# Recognition of a peptidylprolyl isomerase by a minibinder

A tryptophan lines the pocket of this peptidylprolyl isomerase, amid aromatic and aliphatic side chains, with loops forming much of the rim. The binder has 83 residues and approaches the site with a long loop and two of its helices. Every effect described here rests on how a predictive model rates the interface, so structures and outcomes alike are computed, not measured.

Target sequence: MKLLYLLPFLLSSAVAADLQIETVHAVQCDTTAQAGDLVSVHYSGFLEDGTKFDSSYDRNSPLSFKLGSGQVIKGWDQGIVGMCPGEKRKLTIPPELGYGSRGIGPIPANAVLIFDTELVDIAGLPKDEL

Starting binder: SPYYYGAFYILFGALIENLSEEFLEEIFEVAYEFREINKELEEVIAKLKKIVEDENEDAKEMYEIIVLQLKKEDKNRKKKKKQ

Predicted complex (target, then binder):
Amino acid sequence: MKLLYLLPFLLSSAVAADLQIETVHAVQCDTTAQAGDLVSVHYSGFLEDGTKFDSSYDRNSPLSFKLGSGQVIKGWDQGIVGMCPGEKRKLTIPPELGYGSRGIGPIPANAVLIFDTELVDIAGLPKDEL
Amino acid sequence: SPYYYGAFYILFGALIENLSEEFLEEIFEVAYEFREINKELEEVIAKLKKIVEDENEDAKEMYEIIVLQLKKEDKNRKKKKKQ
Repeated sequence: MKLLYLLPFLLSSAVAADLQIETVHAVQCDTTAQAGDLVSVHYSGFLEDGTKFDSSYDRNSPLSFKLGSGQVIKGWDQGIVGMCPGEKRKLTIPPELGYGSRGIGPIPANAVLIFDTELVDIAGLPKDEL
Repeated sequence: SPYYYGAFYILFGALIENLSEEFLEEIFEVAYEFREINKELEEVIAKLKKIVEDENEDAKEMYEIIVLQLKKEDKNRKKKKKQ
């Protein structure tokens, strides 16, 4: 008797608050953002009700970070991989891939987050000294 | 400004889960002192270093990221004043 029960896995595709990635402005390029790259990203962040809680455009300074390293929320580490410089994506991030049940600053607990993102640059691997 | 805090929130998404509320409050308050009260960069870095000194390795990583960001902001602040 080898009947394994796998039925519970079929329910996640239509209703769950998954990471949603919408390409707003597509760009073709030879080199896409990959895990390990130092990237610069412009963004505007919103709560579900449309409240803007942050924007790098208001500072005229994109956010730089190492993609895929856990330096940013999981929804960003997953949603930015594969972008070309100049590409724009809208990320709808469930709380599990954002800040979870832990509210922080202007972001309430269990918040769904919406980010308009633009990949500004993928740095070569520059020397980190001198 | 809450916009500045937003940038830090994104940078520390994964690390926040391993850090206490008291530690995060201290870090965010020091960032406000730099940005809103215009405290000198060296004073702010010294406070951050003291807060992080007895913490775990995730807090030390956060310290390094914050210091790099504050150095960029301080450079921009000084360039604006030298017009």

1. The first mutant combines Gly6Ala and Ile10Leu in the binder's loop. Gly6 grazes target Asp54, while Ile10 sits among target Tyr43, Leu63, Val72, Trp76 and Phe115, its backbone hydrogen-bonded to Tyr99. The pair is predicted to impair binding, so the starting binder remains the working design. No reliable pose emerges; the pocket may be sensitive to branching, or the loop may need glycine's flexibility.

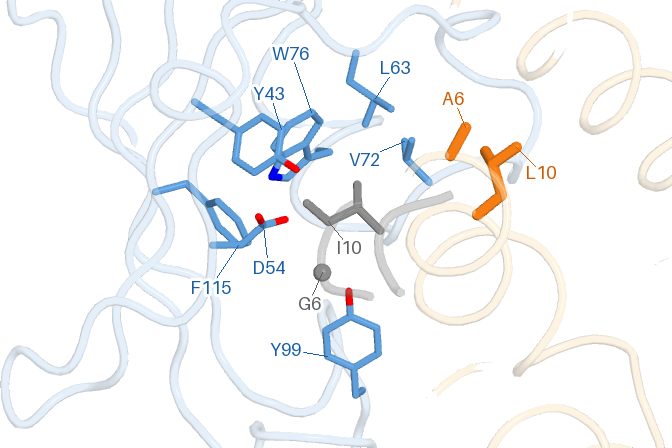
Ile10Leu and Gly6Ala laid onto the earlier pose near target Asp54 and Trp76, with old side chains gray, new ones orange and target residues blue. The close-ups each come from a single predicted structure, whose polar contacts are dashed; the discussion ignores those that don't recur across predictions.

2. Glu61Gln neutralizes a helix 3 residue at the edge of target Gln71. Predicted affinity is essentially unchanged, and the change is dropped. The charge seems unimportant, although the pose is uncertain.

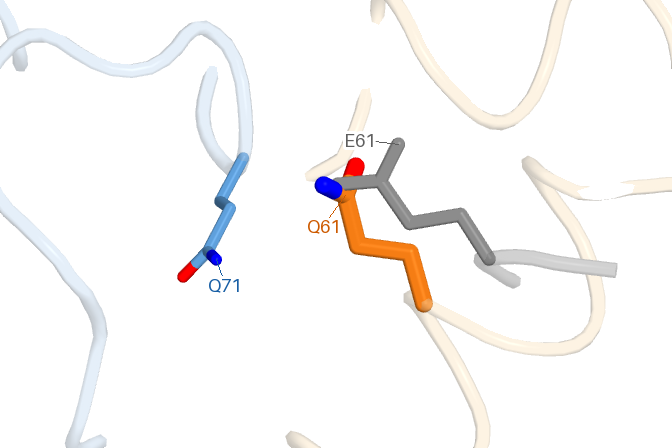
Glu61Gln beside target Gln71.

3. Ile10Pro alters the pocket residue, and Ile16Tyr replaces a loop residue lying against target Tyr99, Arg102 and Ile104. This mutant ranks better and becomes the working design. Pro10 retains most pocket contacts, and its backbone now bonds to that of target Ile73 rather than to Tyr99. Tyr16 keeps its neighbors and hydrogen-bonds to the backbone of target Gly103, while binder Tyr9 gains target Phe53 and Ile107. Proline plausibly suits an enzyme that acts on prolyl bonds, but either change could be responsible.

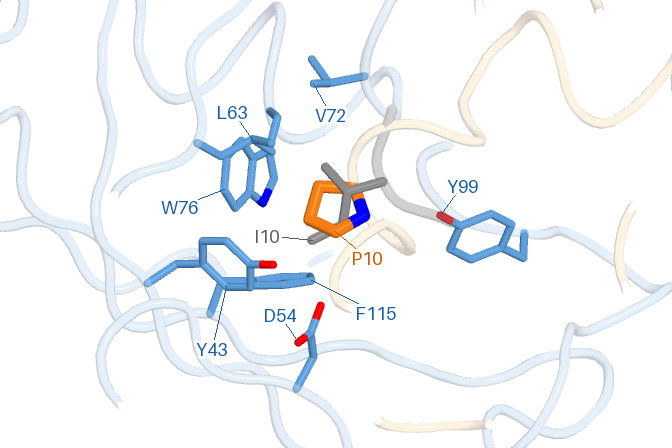
Ile10Pro among target Tyr43, Leu63, Trp76 and Phe115.

4. Glu17Asn removes a loop charge that brushes target Arg102. The mutant ranks about the same and is set aside. Asn17 makes equally slight contact, suggesting that this side chain contributes little.

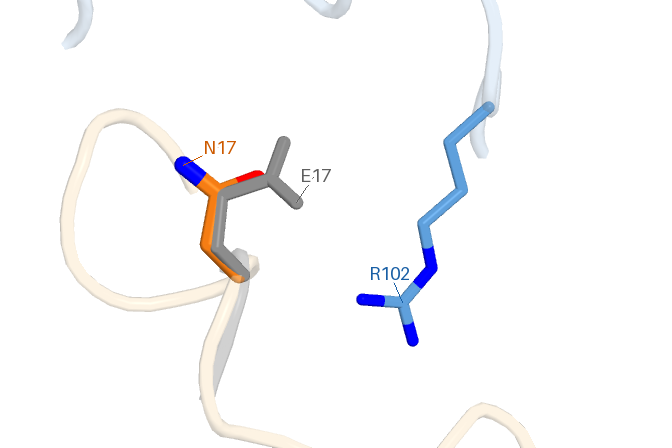
Glu17Asn beside target Arg102.

5. Leu11Met changes a loop contact with target Leu63, and Glu61Phe replaces a residue now hydrogen-bonded to target Gln71. Predicted affinity is lower, and neither is kept. The pose is unresolved, but losing leucine's compact shape or the polar bond could account for it.

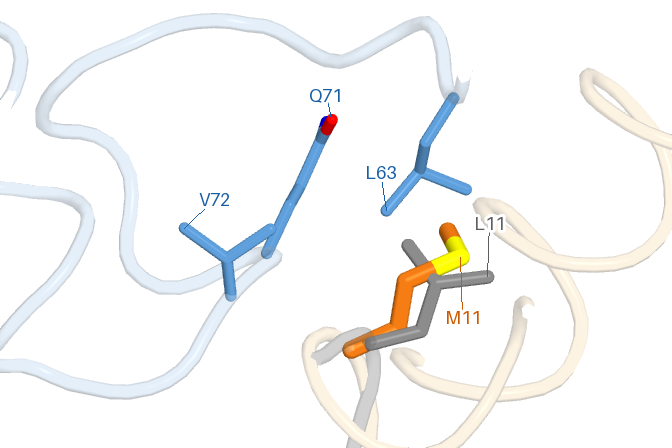
Leu11Met near target Leu63, Gln71 and Val72.

6. Gly13Trp enlarges a loop residue skimming target Gly70 through Ile73, while Arg35Asp reverses a helix 1 charge resting against target Arg59. The mutant ranks worse and is discarded. It has no dependable pose; crowding by tryptophan might outweigh any relief of repulsion, or the arginines' contact may itself be useful.

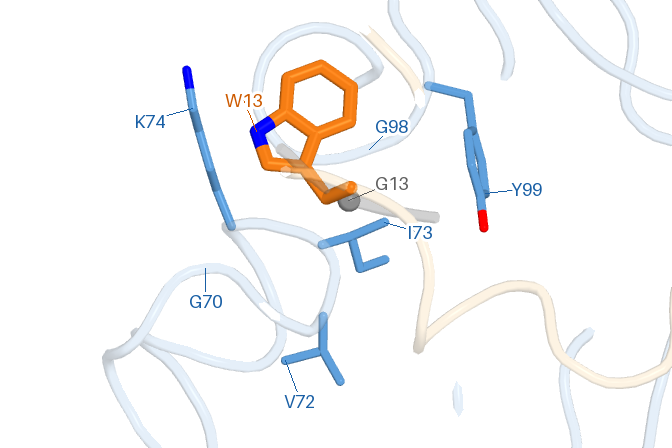
Gly13Trp near target Gly70, Val72, Ile73 and Tyr99.

7. Leu11Trp and Gln69Tyr replace two residues touching target Leu63; Gln69, in helix 3, also hydrogen-bonds to target Ser61. Together they are predicted to diminish binding greatly, so the working design stands. New contacts cannot be assigned, though two aromatic rings may exceed the available room.

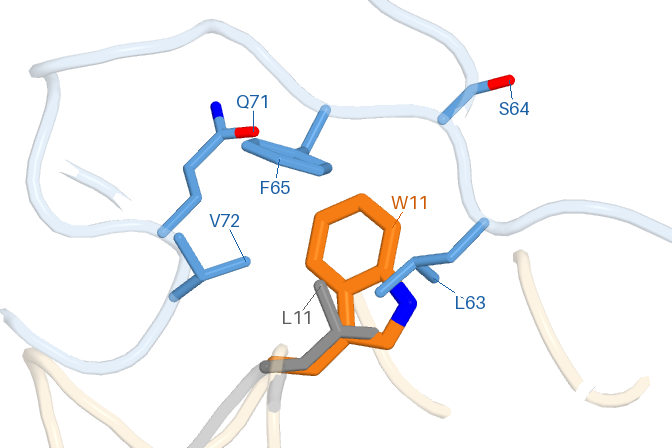
Leu11Trp near target Leu63, Phe65 and Val72.

8. Arg35Gln neutralizes the neighbor of target Arg59, and Ile65Asp puts an acid where helix 3 leans on target Gln71. Predicted affinity is far lower, and both are dropped. No trustworthy pose results. Partly burying a carboxylate in place of isoleucine could be costly, as could losing the arginine.

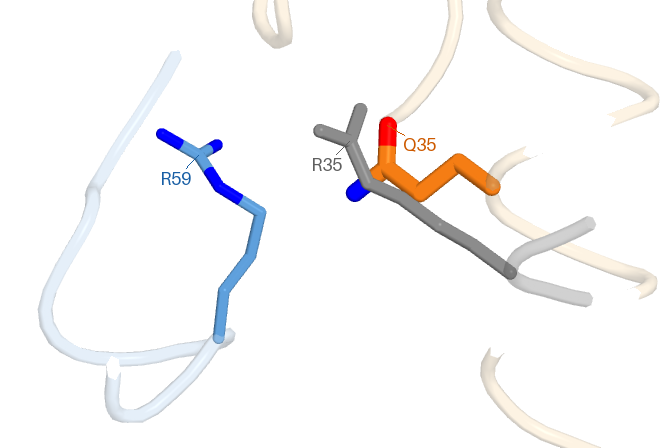
Arg35Gln beside target Arg59.

9. Asn76Thr changes a helix 3 residue that hydrogen-bonds to the backbone of target Asn60. Predicted binding holds level, and Asn76 stays. Threonine rests against Asn60 instead, perhaps trading the bond for packing of similar worth.

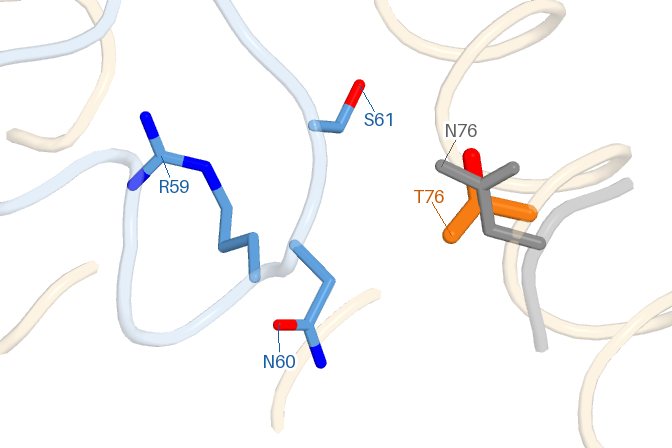
Asn76Thr near target Arg59, Asn60 and Ser61.

10. Arg35Asp, facing target Arg59, is paired with Gln69Trp, where glutamine meets target Ser61 and Leu63. The mutant ranks far worse and is not retained. Its placement is uncertain. Each mutant with an aromatic at binder position 69, or without Arg35, has fared poorly, but none isolates those changes.

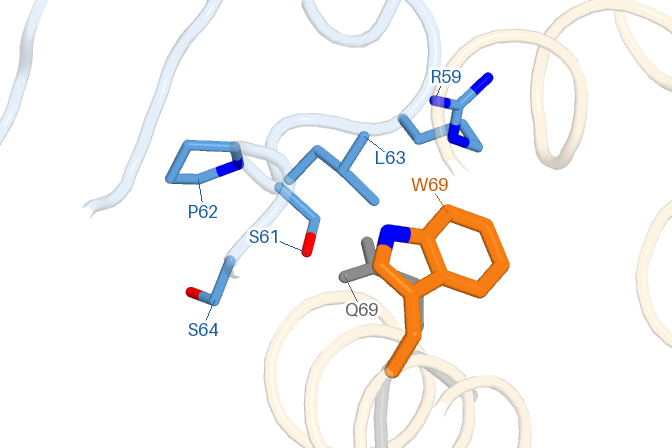
Gln69Trp laid onto the earlier pose near target Ser61, Pro62 and Leu63.

11. Leu15Gly removes a loop side chain that scarcely reaches target Gly70, and Asn76Asp gives a charge to the partner of target Asn60. The pair is predicted to boost binding greatly, and both enter the working design. Gly15 has no persistent target contact, while Asp76 packs against and hydrogen-bonds to target Ser61. Binder Tyr5 gains target Lys52, Phe53 and Asp54, although binder Gln69 and Lys72 lose bonds to target Ser61 and Ser64. Carboxylate is a good acceptor for serine, and glycine may let the loop resettle; their shares cannot be separated.

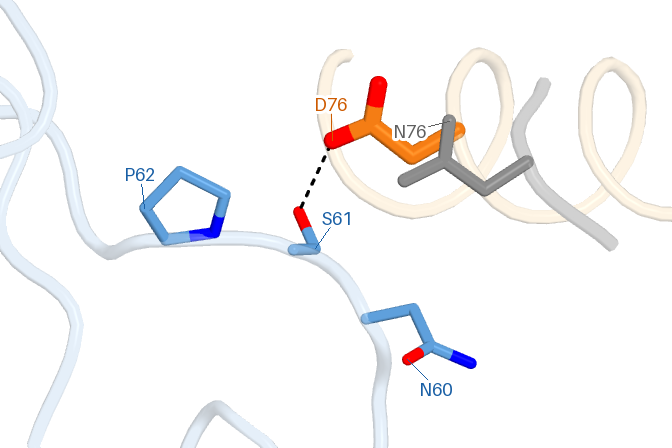
Asn76Asp near target Asn60, Ser61 and Pro62.

12. Phe8Ser removes a loop ring in only glancing contact with target Asp54. Predicted affinity is much lower, so Phe8 stays. Ser8 hydrogen-bonds to target Arg59, and binder Lys80 to target Asn60. However, binder Gly6 loses its backbone bond with target Phe53, and binder Tyr5 and Ala14 lose packing against target Asp54 and Gly70. The ring probably supports the loop's shape.

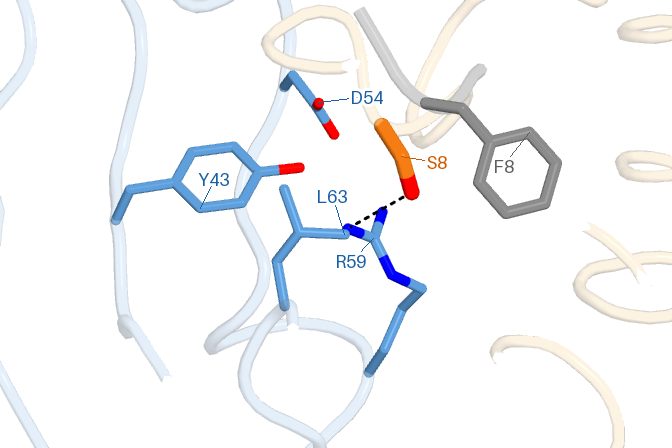
Phe8Ser near target Tyr43, Asp54 and Arg59.

13. Pro10Trp replaces the pocket residue against target Trp76, and Glu17Tyr alters one whose backbone now bonds to target Arg102. This mutant is predicted to impair binding severely and is discarded. No convincing pose forms. Since position 17 tolerates asparagine, an overfilled pocket seems the likelier cause, though tyrosine may contribute.

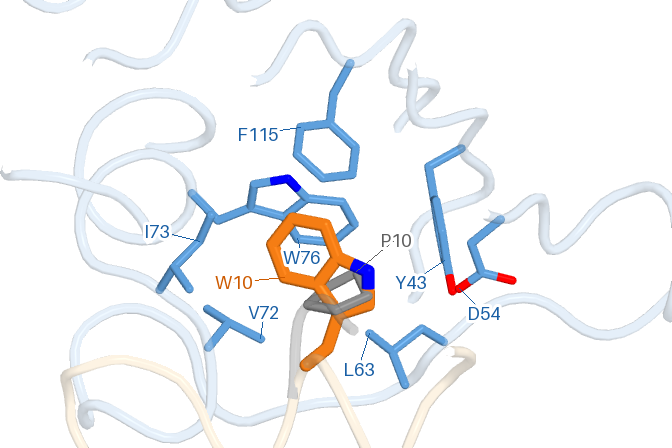
Pro10Trp among target Tyr43, Ile73, Trp76 and Phe115.

14. Phe8Ser, near target Asp54, is combined with Leu19Met, at a loop position whose backbone bonds to target Arg102. The mutant ranks far worse, and neither change is kept. Its contacts are unresolved, but Phe8Ser alone suffices for a large loss, leaving methionine's effect unknown.

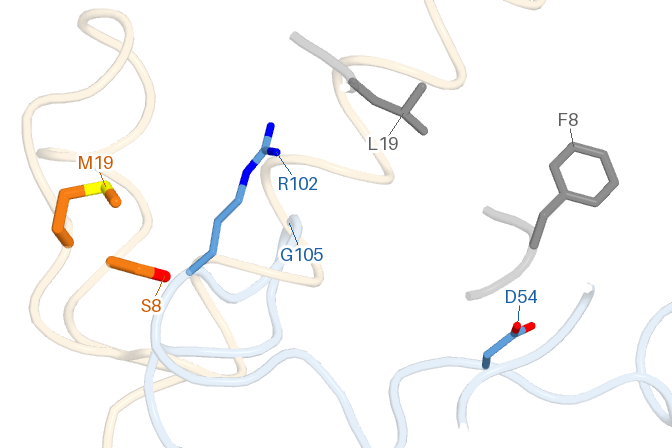
Leu19Met and Phe8Ser laid onto the earlier pose near target Asp54, Arg102 and Gly105.

15. Asn18Lys adds positive charge where the loop lightly meets target Arg102. It is predicted to diminish binding and is dropped. Lys18 finds no lasting partner, and binder Pro10 loses contact with target Phe115. Repulsion from the arginine may shift the loop.

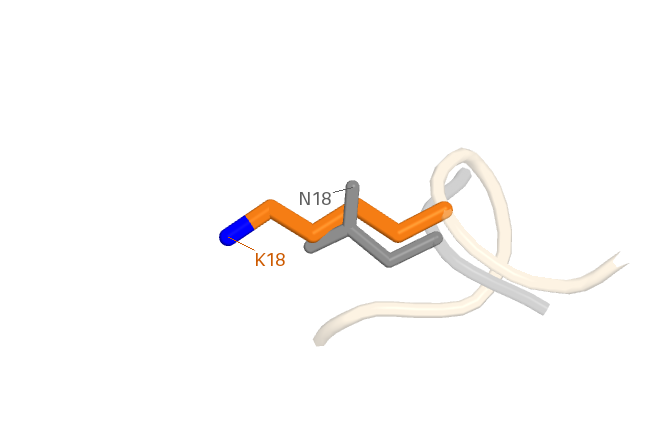
Asn18Lys, with no target residue close enough to be drawn.

16. Leu24Ile moves the branch point of a helix 1 side chain lying against target Ile104. Predicted affinity is higher, and the change joins the working design. Ile24 touches the same residue, so the contacts do not explain the gain; a closer fit is possible.

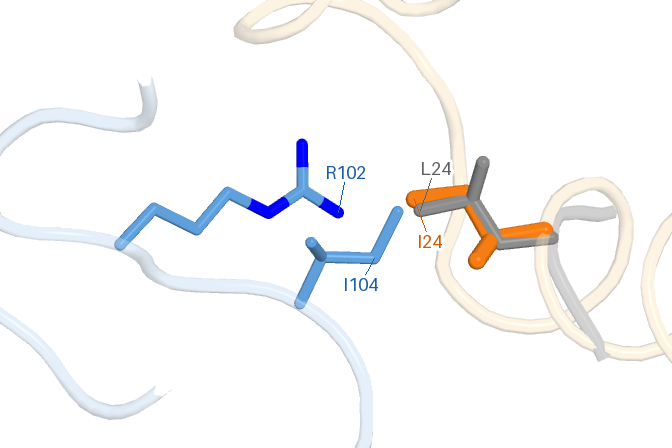
Leu24Ile near target Arg102 and Ile104.

The best design carries Ile10Pro, Leu15Gly, Ile16Tyr, Leu24Ile and Asn76Asp. It ranks far better than the start, and its interface is predicted with confidence.

Final binder: SPYYYGAFYPLFGAGYENLSEEFIEEIFEVAYEFREINKELEEVIAKLKKIVEDENEDAKEMYEIIVLQLKKEDKDRKKKKKQ

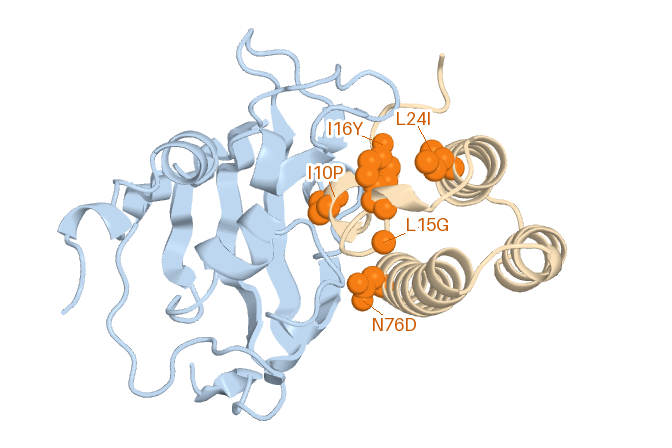
The final complex, with the target pale blue, the binder pale orange and side chains that differ from the start as orange spheres.

The predictions favor a loop that seats a compact residue, best represented here by Pro10, against target Tyr43, Leu63 and Trp76. Around target Ile104 they favor aromatic and branched side chains, supplied by binder Tyr9, Phe12, Tyr16, Ile24 and Phe28. Target Arg102 is held by the loop's backbone and a salt bridge from binder Glu21. The preferred binder also keeps Phe8 and Leu11, and combines Gly15 with Asp76, an acceptor for target Ser61.

The clearest changes to avoid in the binder are serine at position 8 and lysine at 18. With less certainty, because they come only in pairs, the predictions also disfavor bulky rings at 10, 11, 13 and 69, an acid at 65, and replacement of Arg35, despite the like charge it faces.